Student: The target is acylphosphatase from Comamonadaceae.

Target sequence: MADVTYRLVICGLVQGVFYRGSMVSRANALGLRGWVRNRLDGSVEAVVQGEATEVNRMVEWARRGPSNAVVTSVNIFPSEGDFVGFQLREST

Starting minibinder: SVEEKLKMLREIMEKLVENAKTAEEARKAAEEILKEMAEVMGLTEEEVNFLRGLVENSLKDFNAEYSPSAMVNFFMDYLELREEALQ

Co-folded model of the target and the binder:
């Protein structure tokens, strides 16, 4: 019943492939909250919050990403926060 | 069939993005793609507005986000996700 929250750092050829938009679309389909952004080092960072089964589904999708992505790693960290919806954030 | 519609839409999308080389051209291509998706797959106005917002936000960082094939695959991935949800 309790929600889980993870922070993901996704490495590889993951920018320039609509990774952020694809994650937002999937998060909405799974009923998940959080955000996603590009980082200046070339990785994608996200926070994903919701029901554990659905969060795990998102993590497994993140290992593949959208069709044009080449994901080499997904680093997972416990996180926290209280999020409304799933937001596409600007690069930092 | 759904498979035939998806094949037709991919071909239309690829044609529409073929010569889009600026953010404005990509935005215009996306609008035409959304129109075709709505007509062929019956997307609601809410779904169209949602997708438009994602594309517009992604294109704010055009050089880091855009390639023609990535945009086509983004829309095709959405349609596949949508069809799974309708089952």
């Amino acid at each position: 019943m309790a929600d889980v929250t993870y922070r993901l750092v996704i490495c590889g050829l993951v920018q320039g492939v609509f990774y952020r938009g694809s994650m937002v679309s999937r998060a909405n389909a799974l009923g998940l909250r959080g955000w996603v952004r590009n980082r200046l080092d070339g990785s994608v960072e996200a926070v994903v919050q919701g029901e554990a089964t659905e969060v795990n589904r998102m993590v497994e999708w993140a290992r593949r990403g959208p069709s044009n992505a080449v994901v080499t790693s997904v680093n997972i960290f416990p996180s926290e926060g209280d999020f409304v919806g799933f937001q596409l954030r600007e690069s930092t | 069939s759904v498979e035939e519609k998806l094949k037709m839409l991919r071909e239309i999308m690829e044609k529409l993005v073929e010569n889009a080389k600026t953010a404005e051209e990509a935005r215009k291509a996306a609008e035409e793609i959304l129109k075709e998706m709505a007509e062929v797959m019956g997307l609601t106005e809410e779904e169209v507005n949602f997708l438009r917002g994602l594309v517009e936000n992604s294109l704010k960082d055009f050089n880091a986000e855009y390639s023609p094939s990535a945009m086509v695959n983004f829309f095709m991935d959405y349609l596949e996700l949508r069809e799974e949800a309708l089952q």

Tutor: All structures and binding effects here are computed predictions, not experimental findings.

Student: Compare the E65I variant with the starting design: which binds more tightly?

Tutor: Neither; they are predicted to be about equivalent. The binder's loop residue Glu65 forms a salt bridge with target Arg20 and a hydrogen bond to Asn38, whereas isoleucine only grazes Gly16. Binder Ala64 also loses its backbone bond to Gly16. New contacts may compensate: binder Asp61 bonds to Asn38, and binder Ala70 meets Asn68. The starting design remains the parent, the best so far, on which changes are made.

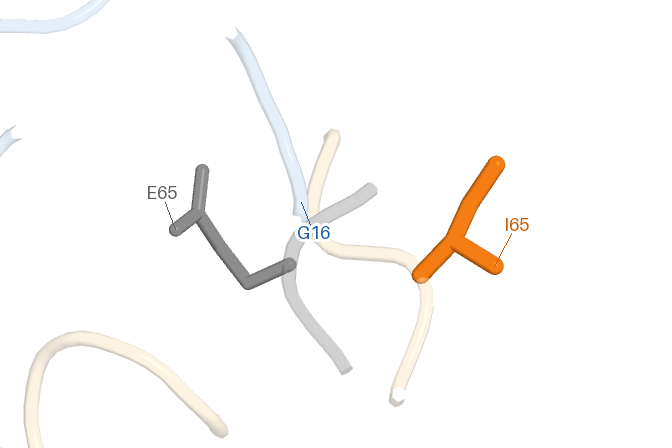
E65I near target Gly16, with the old side chain gray, the new one orange and target residues blue. Only one of the repeated predictions is pictured each time, with dashes for its possible hydrogen bonds; only those that persist from model to model count as bonds in the text.

Student: Would D61F with L81F hurt how this binder sticks?

Tutor: Yes, the pair is predicted to hurt. In binder helix 3, Phe61 gives up aspartate's hydrogen bond to target Ser91 and only brushes Arg20 and Glu90. In helix 4, Phe81 keeps leucine's contacts with target Arg26 and Ala29 but trades Ser25 for Leu30. Either change could be responsible.

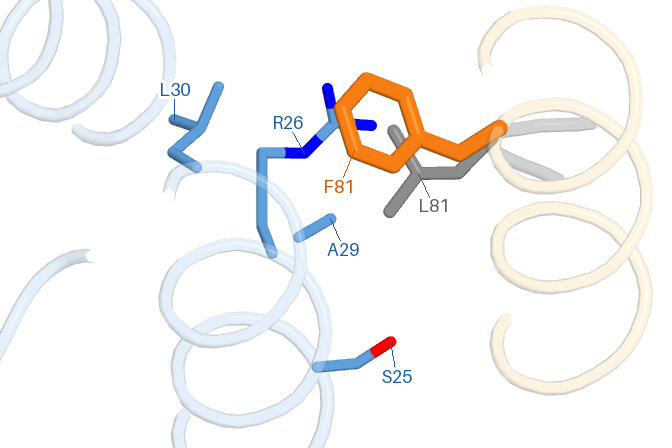
L81F beside target Ser25, Arg26, Ala29 and Leu30.

Student: Does the D61L variant lose affinity?

Tutor: Yes, the predicted loss is large, and the binder cannot be placed reliably on the target. Leucine is close to aspartate in size but cannot make its hydrogen bond to target Ser91, which suggests that this spot needs polarity.

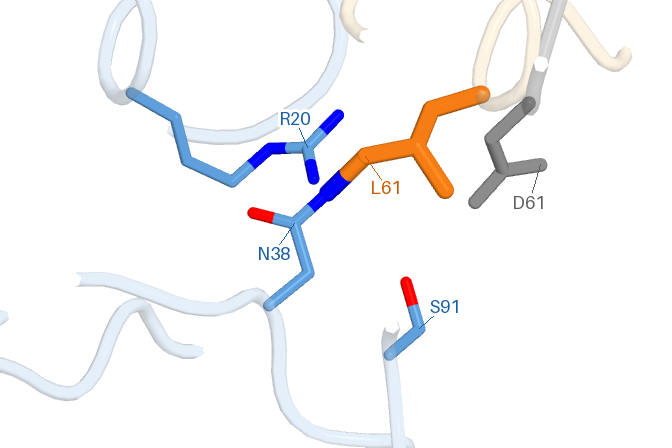
D61L with target Arg20, Asn38 and Ser91.

Student: What happens to binding with F74V?

Tutor: It is expected to get much weaker. The parent's Phe74, in helix 4, lies against target Phe18, Gly21 and Ser22. Glycine has no side chain, leaving room for a broad ring against the helix. Valine probably cannot fill that space, though the variant has no dependable bound structure to confirm it.

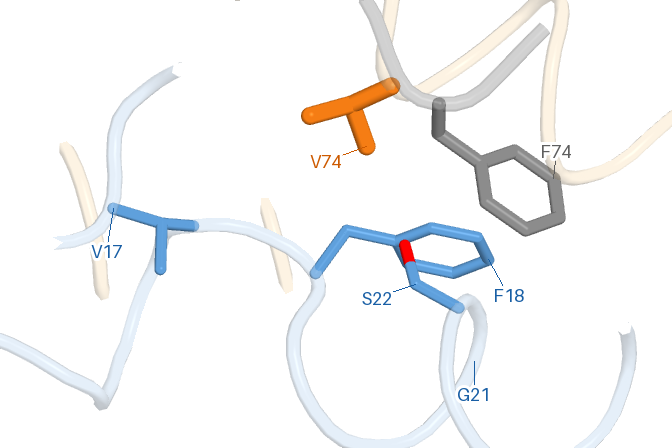
F74V with target Val17, Phe18, Gly21 and Ser22.

Student: Which binds more tightly, D61N or the parent?

Tutor: They look equivalent in the predictions, so the parent stays. Asn61 has only slight contact with target Ser91, and binder Ala64 loses its bond to Gly16. However, binder Asn57 gains a hydrogen bond to target Arg20, and Ala70 meets target Asn68. Since asparagine is tolerated and leucine is not, polarity seems to matter more here than charge.

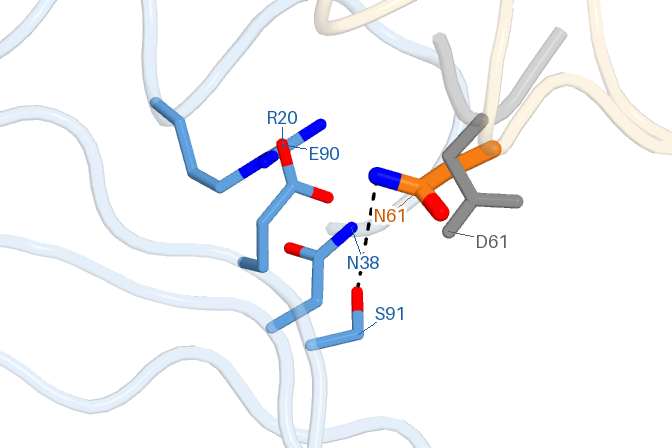
D61N with target Arg20, Asn38, Glu90 and Ser91.

Student: Would K60A with N73K hurt binding?

Tutor: Yes, modelled binding weakens. Alanine removes the faint contact between Lys60, in binder helix 3, and target Glu90. In helix 4, Lys73 still touches target Ser67 and bonds to Asn68, as asparagine does. Elsewhere, binder Ala64 and Glu65 lose their hydrogen bonds to Gly16 and Asn38. Those losses may matter, but cannot be assigned to one change.

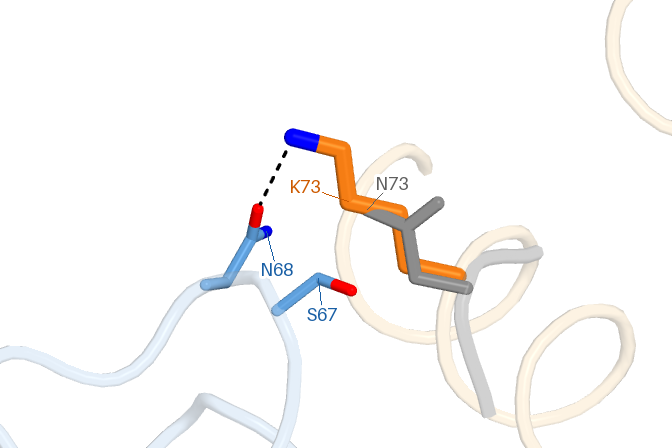
N73K beside target Ser67 and Asn68.

Student: Does the variant with F50R and E65K lose affinity?

Tutor: Yes, predicted affinity falls sharply, with no trustworthy bound arrangement. The parent's Phe50, in helix 3, rests on target Val24, Ser25 and Asn28, while Glu65 pairs with target Arg20. Adding positive charges near an arginine-bearing surface could be unfavorable, but this trial does not separate the changes.

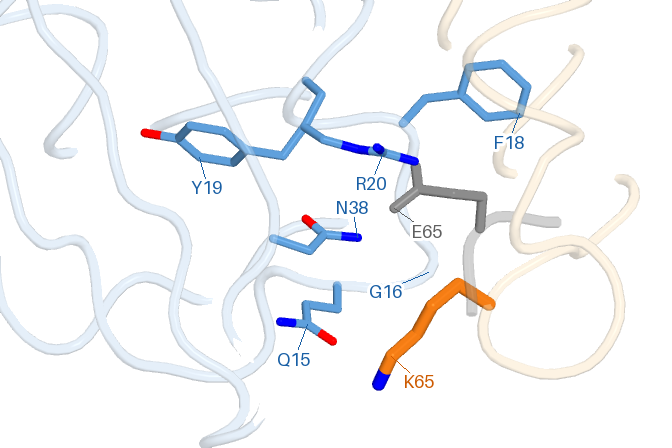
E65K, overlaid on the parent's pose, near target Gly16, Arg20 and Asn38.

Student: What happens if we go with E65S and A70T?

Tutor: Computed binding gets far weaker, and the binder's placement becomes uncertain. Serine cannot keep the salt bridge to target Arg20, but E65I loses that without evident cost. Suspicion therefore leans toward helix 4, where the small Ala70 sits against target Val17 and a branched threonine may crowd it.

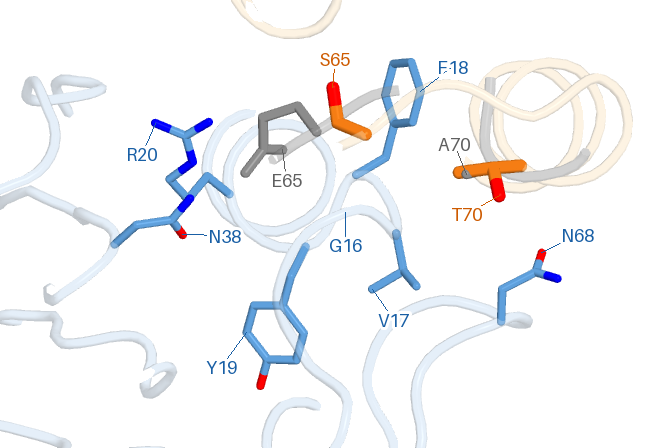
A70T and E65S with target Val17, Arg20, Asn38 and Asn68.

Student: Compare L54M plus D61I with the parent: which holds more tightly?

Tutor: The parent does, by a wide predicted margin. Its Leu54, in helix 3, touches target Val24, and its Asp61 bonds to Ser91; the variant's contacts cannot be read reliably. A hydrophobic residue at 61 echoes D61L, although the longer methionine may contribute too.

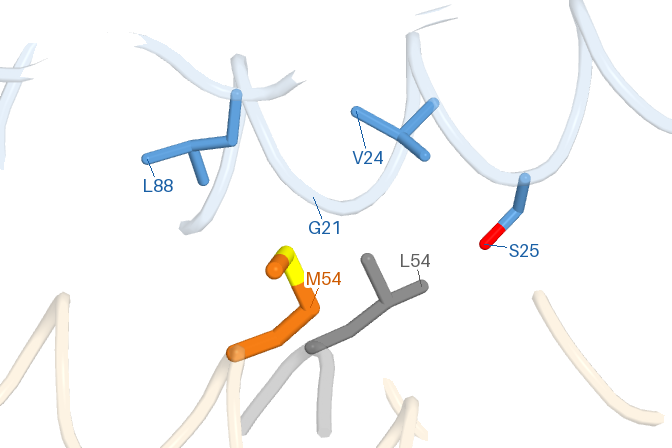
L54M with target Gly21, Val24, Ser25 and Leu88.

Student: Would F50G hurt how the binder sticks?

Tutor: No, the prediction shows no real effect, and the parent is kept. Glycine loses the ring's packing against target Val24, Ser25 and Asn28 and gains nothing, so the contacts do not explain the tolerance. A residue can touch the target and still appear dispensable.

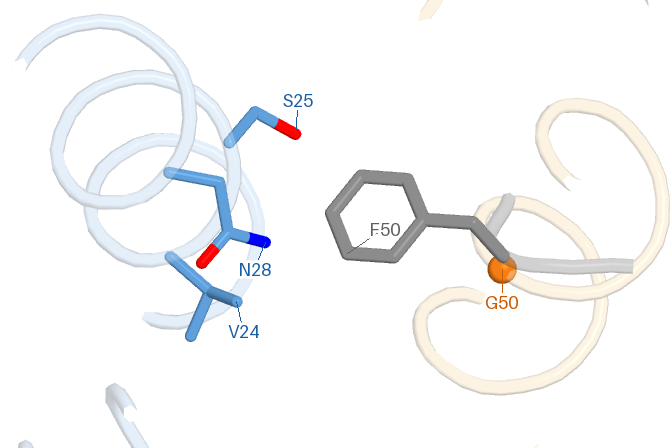
F50G beside target Val24, Ser25 and Asn28.

Student: Does combining A70L and F74H cost affinity?

Tutor: Yes, a large loss is predicted, with no clear docking position. Leucine adds bulk where binder Ala70 meets target Val17, and histidine puts a smaller, more polar ring where Phe74 covers target Phe18 and Gly21. Either could spoil the fit.

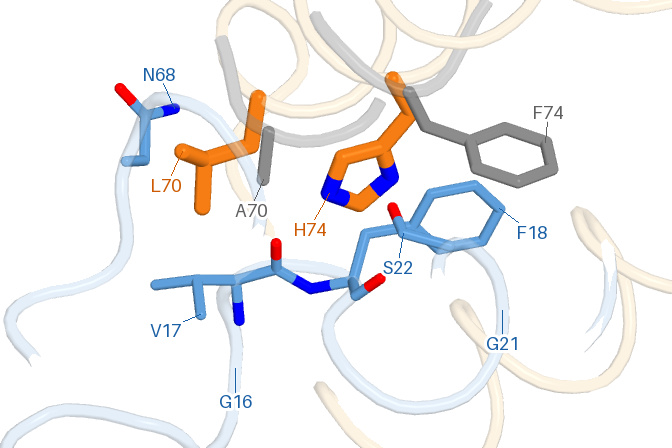
F74H and A70L with target Val17, Phe18, Gly21 and Ser22.

Student: What happens to binding with N73Q and D77L?

Tutor: It is predicted to get much weaker. In the parent's helix 4, Asn73 hydrogen-bonds to target Asn68, and Asp77 to Ser67. Glutamine's extra length and leucine's lack of a polar group may disrupt this hold on the target loop, but the variant's structure is too uncertain to tell.

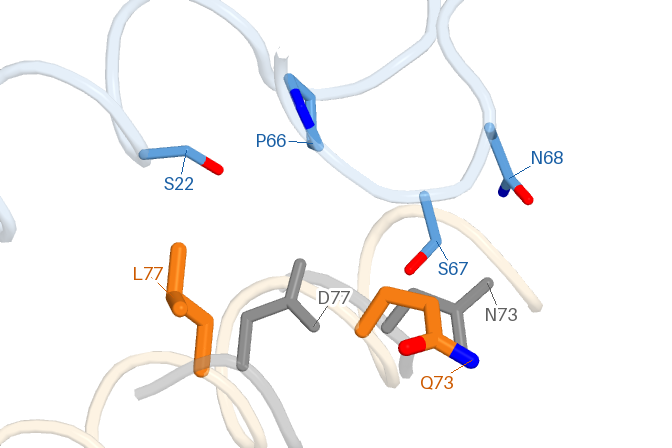
N73Q and D77L with target Ser22, Pro66, Ser67 and Asn68.

Student: Which binds more tightly, the parent or E65K with D77F?

Tutor: The variant is predicted to, and it becomes the parent. Phe77 exchanges the hydrogen bond to target Ser67 for packing against Ser22, Arg26 and Trp61. Lys65 gives up target Arg20 and Asn38 and merely skims Gly16. Binder Asn73 now bonds to Ser67 instead of just resting on it, Ala70 gains target Asn68, and Phe50 loses Asn28.

The new aromatic packing is a plausible cause, though D77F is not tested alone. E65K evidently can be accommodated, which casts suspicion on F50R, or the combination, in the earlier trial.

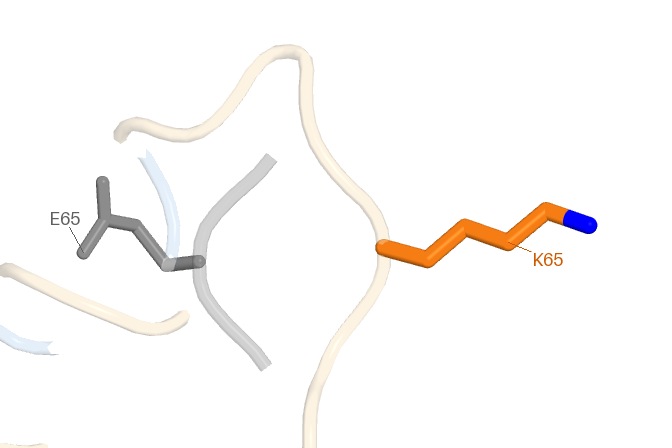
E65K, with the old binder overlaid on the new pose.

Student: Would D61A hurt this new parent?

Tutor: Yes, it is predicted to hurt badly, leaving no reliable complex. Here binder Asp61 forms a salt bridge with target Arg20 as well as its bond to Ser91. Alanine can supply neither, consistent with a need for polarity.

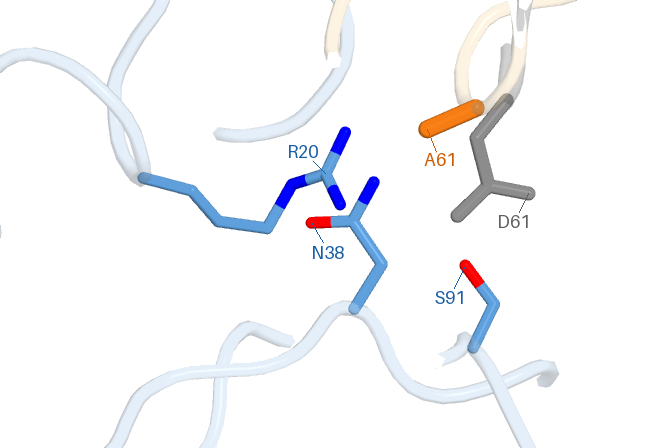
D61A, overlaid on the parent's pose, with target Arg20, Asn38 and Ser91.

Student: Does the variant with L6K and E56D lose affinity?

Tutor: No, it gains predicted affinity, and both changes carry forward. Neither position 6 in binder helix 1 nor 56 in helix 3 has lasting contact with the target, before or after, so the contacts do not explain the gain.

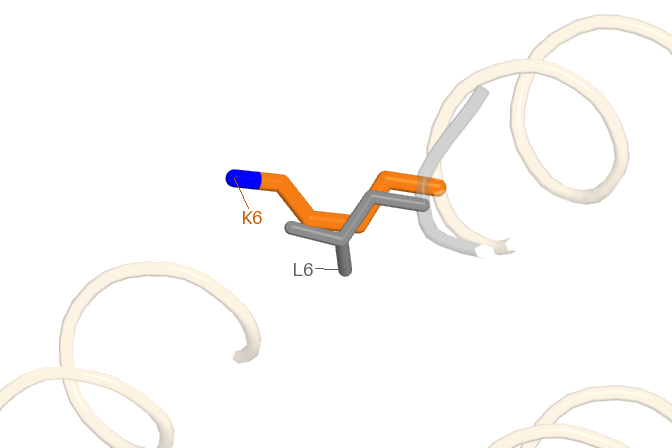
L6K in the binder.

Student: What happens if we go with A70H?

Tutor: Modelled binding gets far weaker, with no convincing placement of the binder. The parent's Ala70 nestles against target Val17 and Asn68, where a ring probably cannot fit. This single change supports the idea that threonine and leucine also crowd the site.

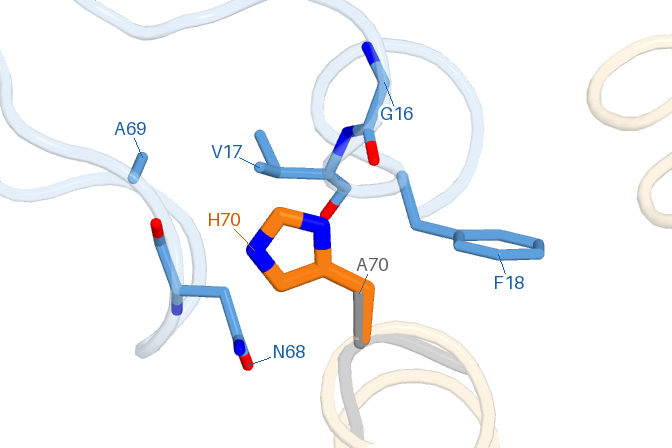
A70H, overlaid on the parent's pose, with target Val17, Phe18 and Asn68.

Student: Compare S58E with the parent: which binds more tightly?

Tutor: The S58E variant does in the predictions, and it is kept. Ser58, in binder helix 3, simply touches target Phe18. Glutamate lies against Gly16 and Phe18, hydrogen-bonds to the backbone of Gly16, Val17 and Phe18, and forms a salt bridge with Arg20. Backbone NH groups beside an arginine make a natural site for a negative charge, which glutamate appears long enough to reach.

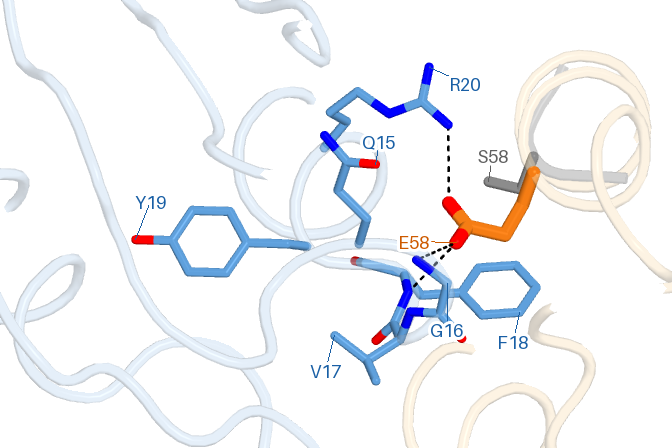
S58E with target Gly16, Val17, Phe18 and Arg20.

Student: Which design comes out best overall?

Tutor: The one carrying L6K, E56D, S58E, E65K and D77F. It is predicted to bind far better than the start, with a confidently modelled interface.

Final sequence: SVEEKKKMLREIMEKLVENAKTAEEARKAAEEILKEMAEVMGLTEEEVNFLRGLVDNELKDFNAKYSPSAMVNFFMFYLELREEALQ

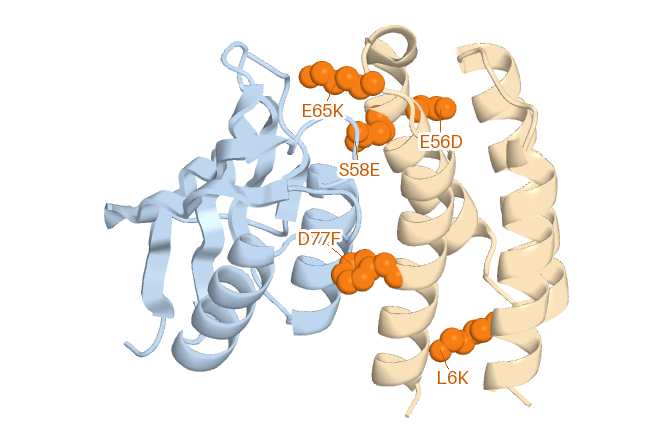
The final complex, with the target pale blue, the binder pale orange and side chains that differ from the start as orange spheres.

Student: So what does this target want from a binder?

Tutor: The predictions favor glutamate at binder position 58, reaching the target's Gly16 to Phe18 backbone and Arg20. They favor phenylalanine at 74, over target Phe18, Gly21 and Ser22, and probably at 77, against Ser22, Arg26 and Trp61. Position 70 seems best kept as small as alanine, and 61 as aspartate or a similar polar residue, although it is not among the final design's main contacts. Binder Leu54, Asn73 and Leu81 remain in the interface, but their replacements come only in pairs, so their individual needs are uncertain.

The starting side chains at 50 and 65 look replaceable, with caution about arginine at 50. The predictions argue most clearly against hydrophobic residues at 61, extra bulk at 70 and a small side chain at 74.